A tyrosine on a β-strand, with a phenylalanine close by, was the most distinctive residue of this site on large ribosomal subunit protein uL18. The binder was a nanobody. Every structure and binding outcome here came from computation rather than experiment.

Target sequence: MLKKADKNANRLQRHKRVRRKISGTSQRPRLCVFRSANNIYAQIIDDTKRVTLVAASSLEAEVKSAVNHTGNKEAAKKVGELVAKKAVEKGITEVVFDRGGYLYHGRIQELAEGAREAGLKF

Starting nanobody: EVQLVESGGGLVQPGGSLTLSCAASGFTIDDYLLAWYRQAPGKKRELVAYIFPNSSAKYMKSVKGRFTISRDNAKNSVYLQMNSLRAEDTAVYYCAALEYGGDSEYWGQGTLVTVSS

Predicted structure:
Amino acid sequence: MLKKADKNANRLQRHKRVRRKISGTSQRPRLCVFRSANNIYAQIIDDTKRVTLVAASSLEAEVKSAVNHTGNKEAAKKVGELVAKKAVEKGITEVVFDRGGYLYHGRIQELAEGAREAGLKF
Amino acid sequence: EVQLVESGGGLVQPGGSLTLSCAASGFTIDDYLLAWYRQAPGKKRELVAYIFPNSSAKYMKSVKGRFTISRDNAKNSVYLQMNSLRAEDTAVYYCAALEYGGDSEYWGQGTLVTVSS
């Protein structure tokens, strides 16, 4: 069900290569993203302590009520805004953005732009 | 070759407890977001809980405080501890895995939980 005769194998190889290079610290924690067909998830992680500092998703009421679909570009931007607001409230202003194996466009780009607009530097 | 297999479902009385397990094979769960969904008869499938690779967990409002999701990367498994079960929790429960940075979405076949007196 998950694979439909598309370019998934090429995407998996890019993901593995990019993933191994990115790590966050307490001063510059890692903003990483998971996406599915219907939802967007983000977390900010201190990799030195293996602790999630904040997290947000399109399933939270603030995002769900503000969009007409929880998996589109608008939802991704709102998730970026939400995770960044939570981070700023905890004094986190700078992150290392970890887009995984995804190209920087579409939902990934919108999430990053929303996070920047809400006060994260990266 | 990739599989997620749920187990642990069954019949339980209201107020009871049940632990669901989901074992992965054909891949390692280390860098996956893992989730439990459920589908009650005649309803759409809904998210119940999810857990990030670093074990940070989130829950839907209706189950928060009653359910606990956990992962054990050494056993390549994810669990859902369900306490204080209600008739409304009756559903087929599905395990899902979302690849970090990829589009891979794997699903199990489901395990039935029936909460009935």
């Amino acid at each position: 069900m998950l694979k439909k005769a598309d370019k998934n194998a090429n995407r998996l190889q890019r993901h593995k290569r990019v993933r191994r290079k990115i790590s966050g610290t307490s001063q510059r924690p890692r903003l990483c993203v998971f996406r599915s067909a219907n939802n967007i998830y983000a977390q900010i992680i201190d990799d030195t302590k293996r602790v999630t500092l904040v997290a947000a998703s399109s399933l939270e009421a603030e995002v769900k009520s503000a969009v007409n679909h929880t998996g589109n570009k608008e939802a991704a931007k709102k998730v970026g805004e939400l995770v960044a607001k939570k981070a700023v409230e905890k004094g986190i202003t700078e992150v290392v953005f970890d887009r995984g194996g995804y190209l920087y466009h579409g939902r990934i780009q919108e999430l990053a732009e929303g996070a920047r607009e809400a006060g994260l530097k990266f | 070759e990739v599989q997620l297999v749920e187990s642990g479902g069954g019949l339980v009385q209201p107020g009871g407890s049940l632990t669901l397990s989901c074992a992965a094979s054909g891949f390692t769960i280390d860098d996956y977001l893992l989730a439990w969904y459920r589908q009650a008869p005649g309803k759409k499938r809904e998210l119940v809980a999810y857990i990030f690779p670093n074990s940070s967990a989130k829950y839907m409002k209706s189950v928060k405080g009653r359910f606990t999701i956990s992962r054990d990367n050494a056993k390549n498994s994810v669990y859902l501890q369900m306490n204080s079960l209600r008739a409304e929790d009756t559903a087929v429960y599905y395990c899902a895995a979302l690849e970090y940075g990829g589009d891979s979405e794997y699903w199990g076949q489901g395990t039935l939980v029936t909460v009935s007196s």

Numbering ran sequentially along each chain and followed no antibody scheme. Each variant was made from the best design so far, the working design, and compared with it.

## Variant 1: F52Q

The F52Q variant was assessed against the starting nanobody, and its predicted binding was judged worse. The edit traded an aromatic ring in CDR2 for a polar amide. Neither nanobody could be placed reliably on the target, so no contact explained the loss.

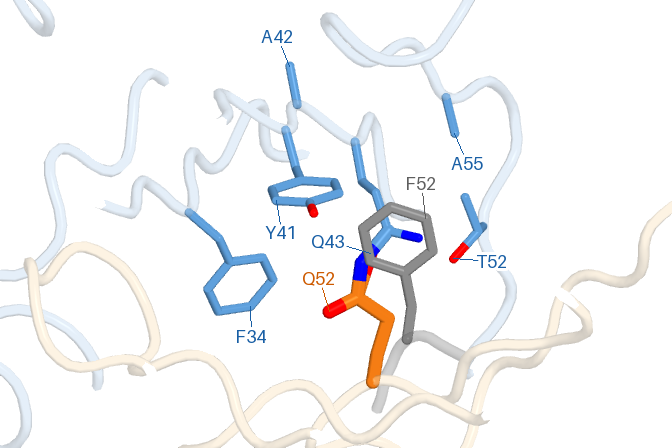
F52Q near target F34, Y41, Q43 and A55, with the old side chain gray, the new one orange and target residues blue. The close-ups each come from a single predicted structure, whose polar contacts are dashed; the discussion ignores those that don't recur across predictions.

## Variant 2: F52P and L98P

The binder with F52P in CDR2 and L98P in CDR3 was predicted to underperform the working design. Its placement remained uncertain. Proline restricts the backbone and removes an amide hydrogen, so either edit might have distorted its loop.

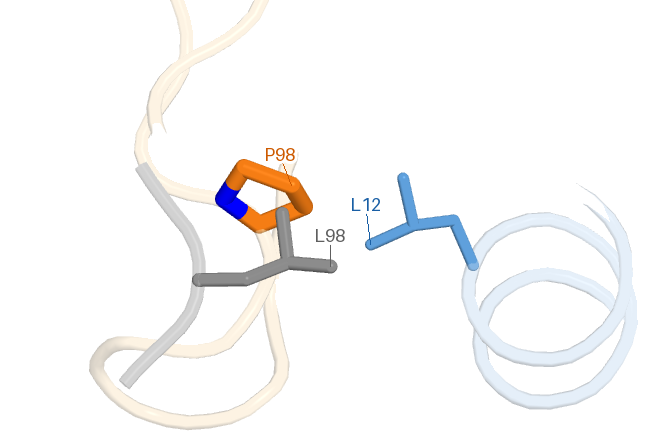
L98P near target L12, with the old binder laid onto the new pose.

## Variant 3: Y50L

As a result of Y50L in CDR2, computed affinity decreased. Leucine kept some hydrophobic bulk but gave up the ring and hydroxyl. Without a trustworthy pose, the loss could not be traced to either feature.

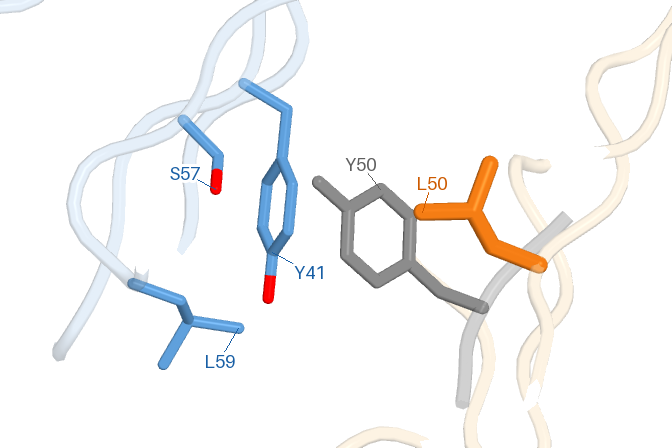
Y50L near target Y41, S57 and L59.

## Variant 4: Y50N and E105Y

With Y50N in CDR2 and E105Y in CDR3, the complex was expected to form less readily. One loop lost an aromatic ring, while the other gained one in place of a charge. The binding geometry was still unresolved, and the two effects could not be separated.

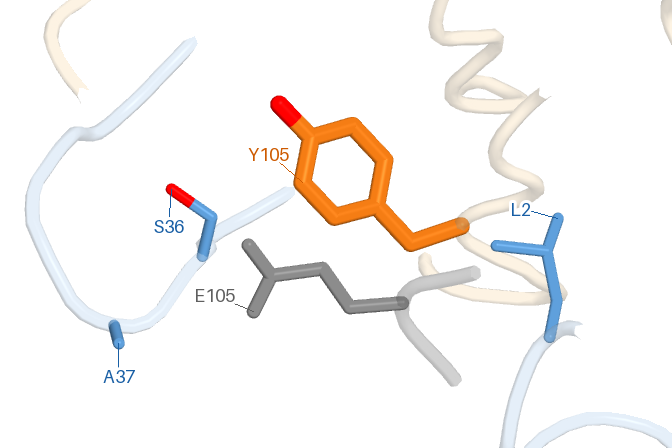
E105Y near target L2, S36 and A37.

## Variant 5: Y32K

The Y32K variant was judged about equal to the working design in predicted binding. Putting a positive charge in place of this CDR1 ring brought no well-defined pose, and the starting sequence remained the working design.

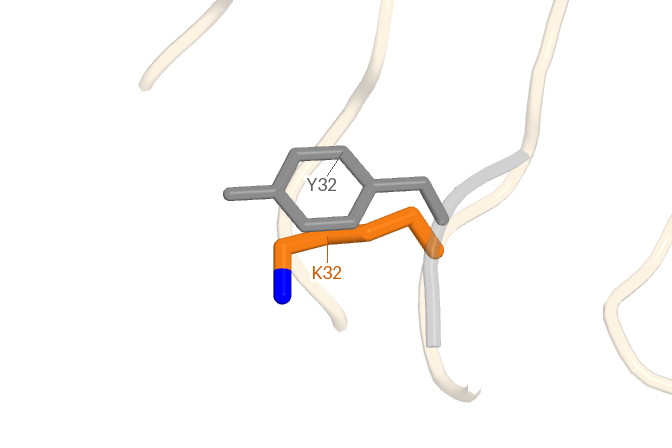
Y32K, with no target residue near enough to draw.

## Variant 6: N54D

The binder with N54D was predicted to outbind the working design, and the edit was carried forward. For the first time the nanobody had a credible pose. In CDR2, D54 hydrogen-bonded to target Q43 and to both the side chain and backbone of target T52, while resting against I45.

Aspartate is nearly the same shape as asparagine, but carries a charge and accepts hydrogen bonds at both tips. That plausibly suited the donors on these target strands.

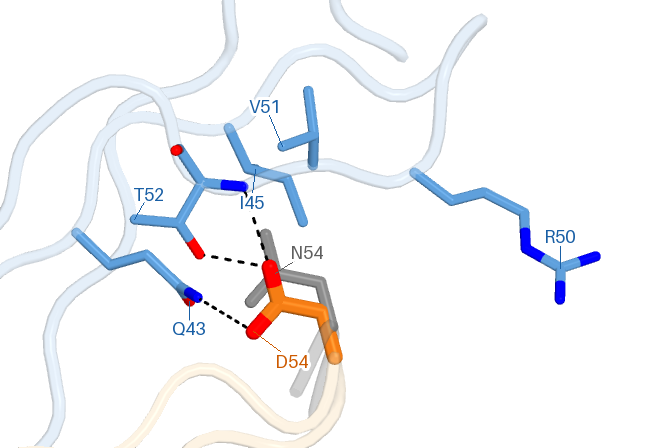
N54D near target Q43, I45 and T52.

## Variant 7: E105D

As a result of E105D, predicted affinity fell. In CDR3, E105 had lain against target S36 and hydrogen-bonded to the backbone of A37, whereas the variant had no dependable placement. Aspartate, one methylene shorter, may have been unable to reach that backbone in this pose.

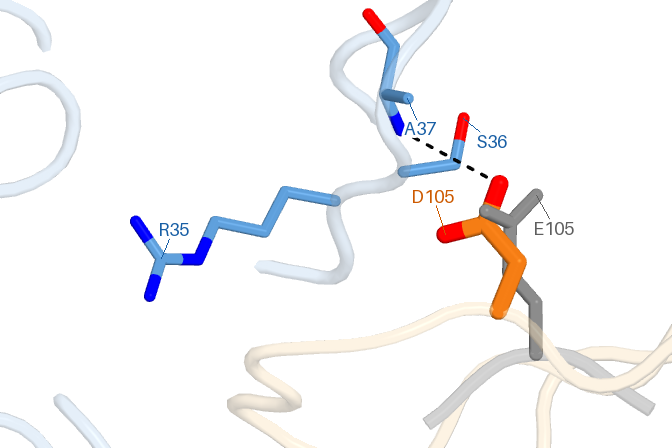
E105D near target R35, S36 and A37.

## Variant 8: E105G

With E105G, the complex was expected to form far less readily. Glycine removed the side chain that had met target S36 and A37, and the pose again became uncertain. Losing the carboxylate altogether, perhaps with a loosening of CDR3, could explain why this cost more than shortening it. The working design kept E105.

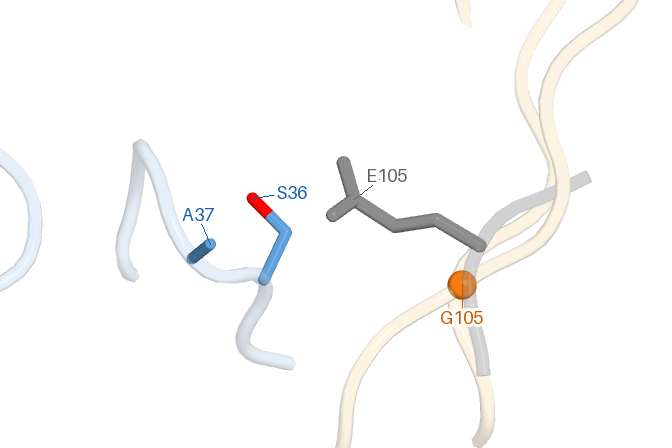
E105G near target S36 and A37.

## Variant 9: K58Q and Y100L

The variant carrying K58Q and Y100L was set against the working design, and its predicted binding was judged far better. Both edits were kept. In CDR2, K58 had only grazed target A55, while Q58 packed against it and hydrogen-bonded to K86 on a target helix. A neutral amide was probably a better neighbour for that lysine than another positive charge.

In CDR3, Y100 had packed against target H15, C32 and F34, bonding to D98 and, through its own backbone, to H15. L100 instead lay against target F34 and Y41, a reasonable home for a compact hydrophobe, and its backbone bonded to N8. Binder E99 lost its contact with target L12, and binder G102 its backbone bond to target Y102. The new arrangement apparently outweighed these losses, though neither edit could be credited alone.

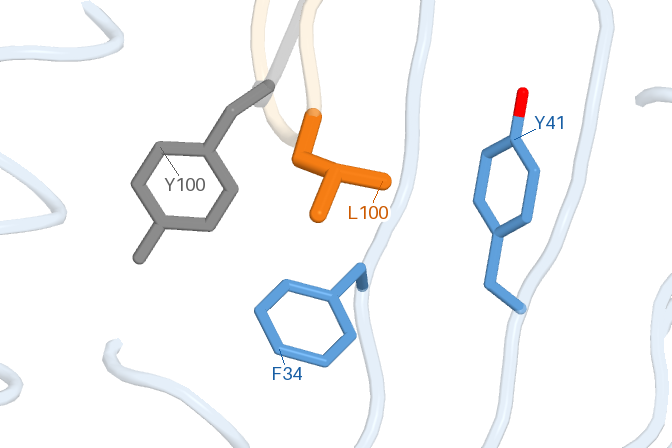
Y100L near target F34 and Y41, with the old binder laid onto the new pose.

## Variant 10: D54H

The binder with D54H was predicted to roughly match the working design. Histidine gave up the aspartate's hydrogen bonds to target Q43 and T52 and leaned on target I45 and R50, while the backbone of binder P53 picked up a bond to Q43. The gains seemed to offset the losses, and D54 stayed.

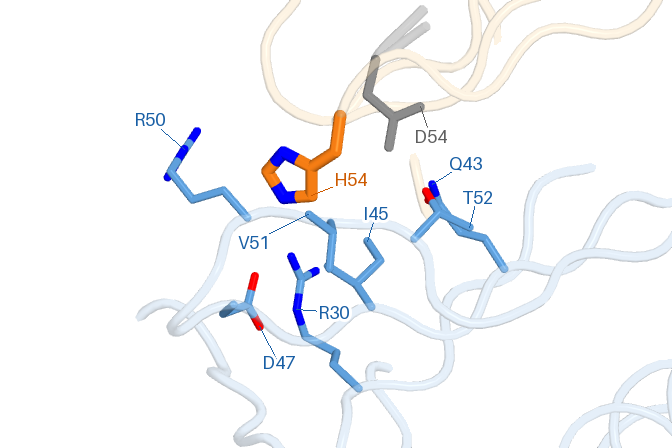
D54H near target Q43, I45, R50 and T52.

## Variant 11: Y50N

As a result of Y50N alone, computed affinity dropped sharply. Binder Y50 had packed against target S57, L59 and E60, with hydrogen bonds to E60 and to the side chain and backbone of S57. Asparagine held no lasting contact, and the nanobody sat differently. Although polar, it presumably lacked the reach and surface of the tyrosine.

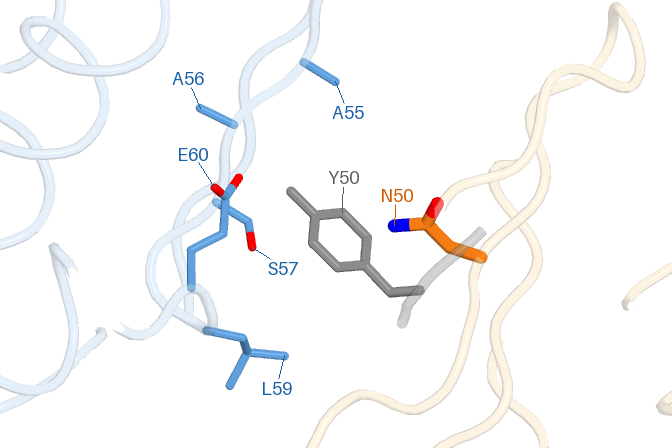
Y50N near target S57, L59 and E60.

## Variant 12: Y50V

With Y50V, the complex was expected to form much less readily. Valine's side chain could make none of the tyrosine's hydrogen bonds to target S57 and E60, and no convincing pose emerged. A small hydrophobe thus appeared to be as inadequate here as a small amide.

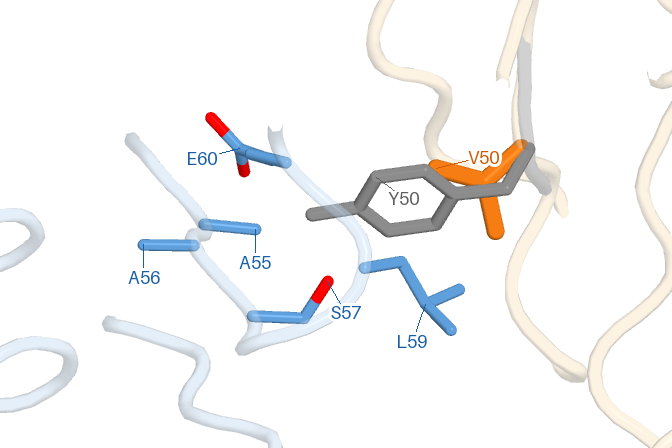
Y50V near target S57, L59 and E60, with the variant laid onto the earlier design's pose.

## Variant 13: E105D

The E105D variant, now made alongside Q58 and L100, was judged better than the working design in predicted binding, and it was carried forward. By this stage E105 only brushed target N38. D105 hydrogen-bonded to that loop residue, and the pose shifted.

The same edit had lost in variant 7, when glutamate had a bond to the backbone of target A37 to give up. With that bond already gone, the shorter acid apparently had little to lose and a new partner within reach.

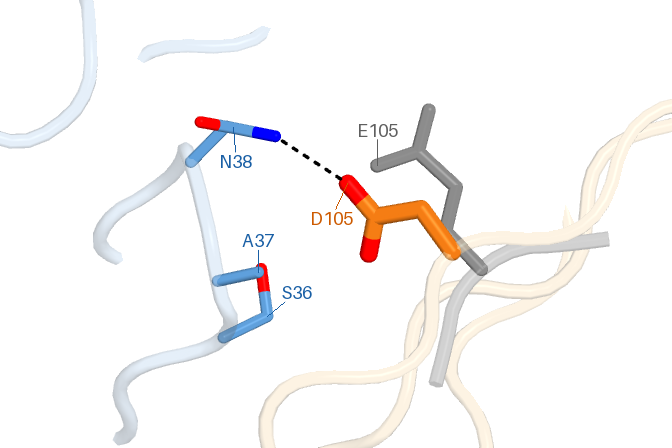
E105D near target S36, A37 and N38.

## Variant 14: G102A

The binder with G102A was predicted to underperform the working design by a wide margin. In CDR3, G102 had made a backbone-to-backbone hydrogen bond with target A37. Alanine touched target N8 instead, binder D103 took over packing and bonding at A37, and binder F52 lost contact with target F34. Glycine allows backbone angles and close approaches that alanine resists, so one methyl group may have rearranged the loop and disturbed the packing beyond it.

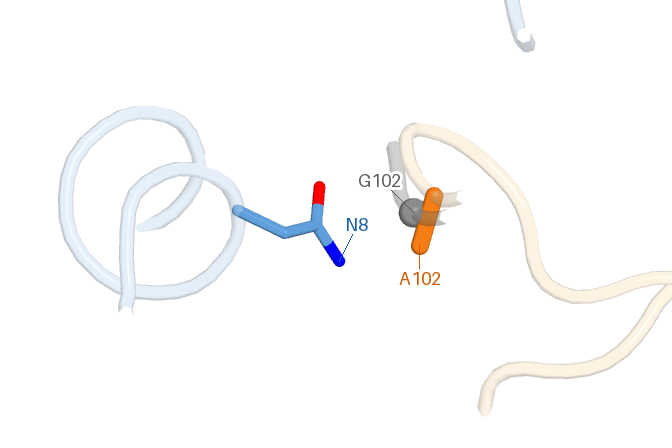
G102A near target N8.

## Variant 15: S56V

As a result of S56V, predicted affinity decreased steeply. In CDR2, S56 had hydrogen-bonded to target Q43 and rested against target T52. Valine kept the T52 contact but had no hydroxyl for Q43, and the pose changed. The lost bond, the added bulk or both could have been responsible.

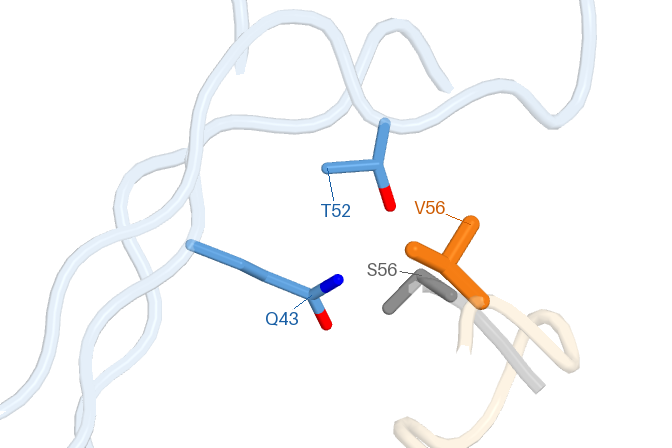
S56V near target Q43 and T52.

## Variant 16: Y50V

When Y50V was repeated with D105 in place, the complex was again expected to form far less readily. The tyrosine had still been engaging target S57, L59 and E60, and without it the nanobody could not be positioned with confidence. Unlike E105D, this edit fared alike in both backgrounds.

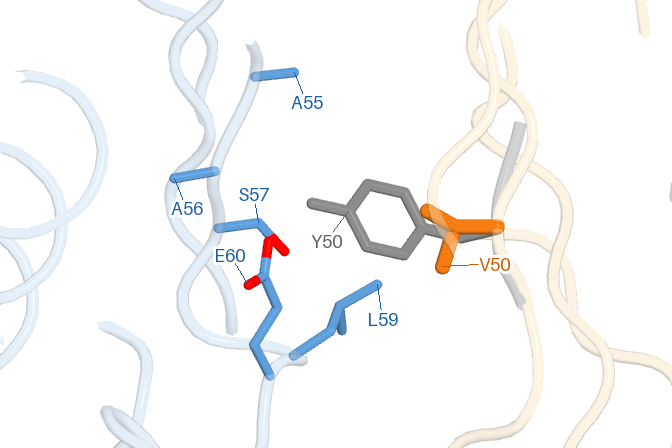
Y50V near target S57, L59 and E60, with the variant superposed on the earlier design's pose.

## Variant 17: F52L and L100I

The variant with F52L and L100I was judged far worse than the working design in predicted binding. Binder F52 had covered target F34, Y41, Q43 and A55, and L100 had shared the two aromatic rings. The variant had no reliable pose. Both replacements were hydrophobic, which suggested that shape mattered, though the cause could have been the missing ring, isoleucine's branch near the backbone, or both.

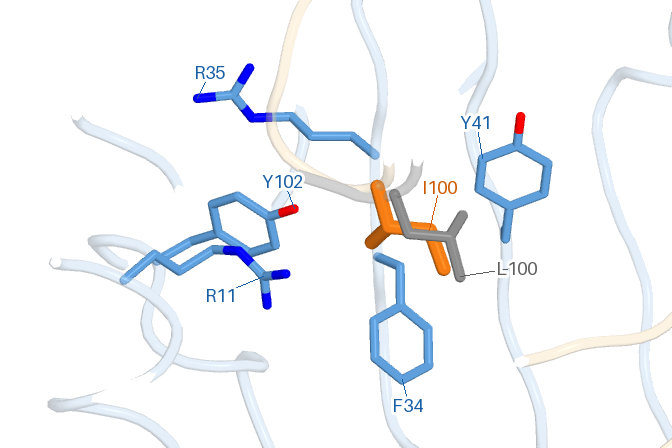
L100I near target F34, R35 and Y41.

## Variant 18: F52T and D54Y

The binder with F52T and D54Y was predicted to fall far short of the working design. In an altered pose, threonine retained only target Q43 among the phenylalanine's partners. Y54 gave up the bonds to target Q43 and T52, lying instead against target I45, D47, R50 and V51 and bonding to D47. These new contacts apparently did not compensate, though neither edit was tested alone.

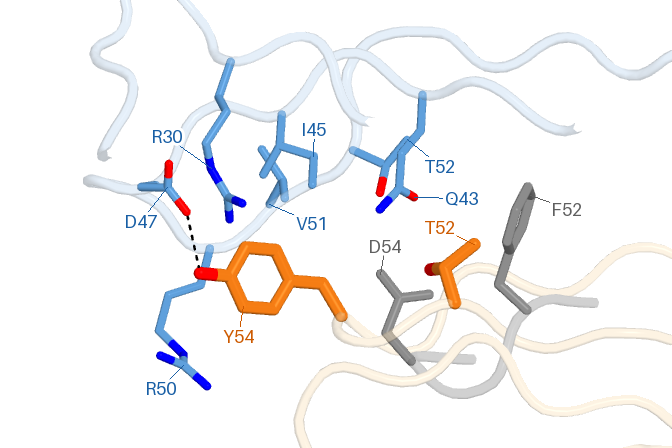
F52T and D54Y near target Q43, I45, D47, R50 and V51.

## Variant 19: Y50I and D54H

As a result of Y50I and D54H, computed affinity decreased, and neither edit was kept. The nanobody bound in a different orientation, with I50 against target Y41 in place of the tyrosine's network at S57, L59 and E60. H54 exchanged the bonds to target Q43 and T52 for packing against target I45, R50 and V51. Since D54H alone had been about neutral in an earlier background, losing the tyrosine was the likelier cause.

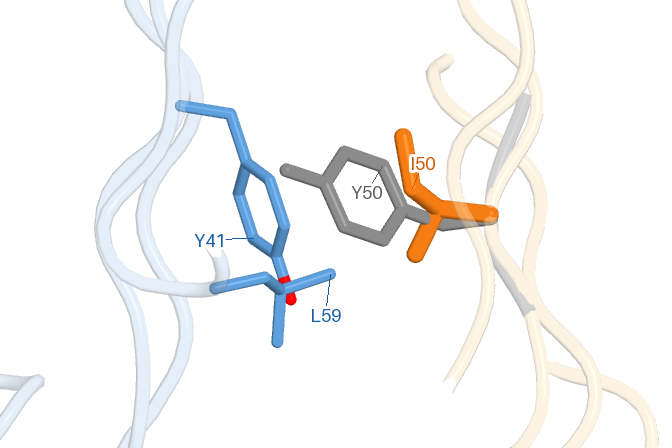
Y50I near target Y41 and L59, with the old binder laid onto the new pose.

## The resulting design

The best design overall was variant 13, which carried N54D, K58Q, Y100L and E105D. It had a confidently modelled interface and was predicted to bind far better than the start.

Final sequence: EVQLVESGGGLVQPGGSLTLSCAASGFTIDDYLLAWYRQAPGKKRELVAYIFPDSSAQYMKSVKGRFTISRDNAKNSVYLQMNSLRAEDTAVYYCAALELGGDSDYWGQGTLVTVSS

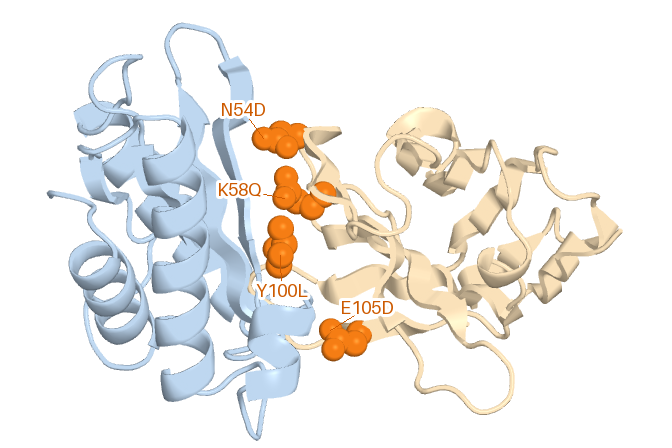
The whole final complex, with the target pale blue, the binder pale orange and the side chains changed from the start as orange spheres.

## What the target wanted

The predictions favored a binder that laid CDR2 across the target's strands. Binder position 50 called for tyrosine, with a ring for packing and a hydroxyl for bonding around target S57, L59 and E60. Phenylalanine at 52 and leucine at 100 covered target F34 and Y41. Binder L33 also met Y41, and binder L47 and L98 met L59, although none of these leucines was tested alone.

Around that core, the favored polar residues were aspartate at 54 and serine at 56 for target Q43 and T52, with histidine about as good at 54. Glutamine at 58 reached target K86, but its benefit was seen only together with L100. In CDR3, G101 and G102 paired with the backbone of target R35 and A37, and aspartate at 105 suited target N38 once Q58 and L100 were present.

The predictions argued against replacing binder Y50 or F52 with smaller side chains, putting valine at 56, adding even a methyl group at 102, or stripping the acid from 105.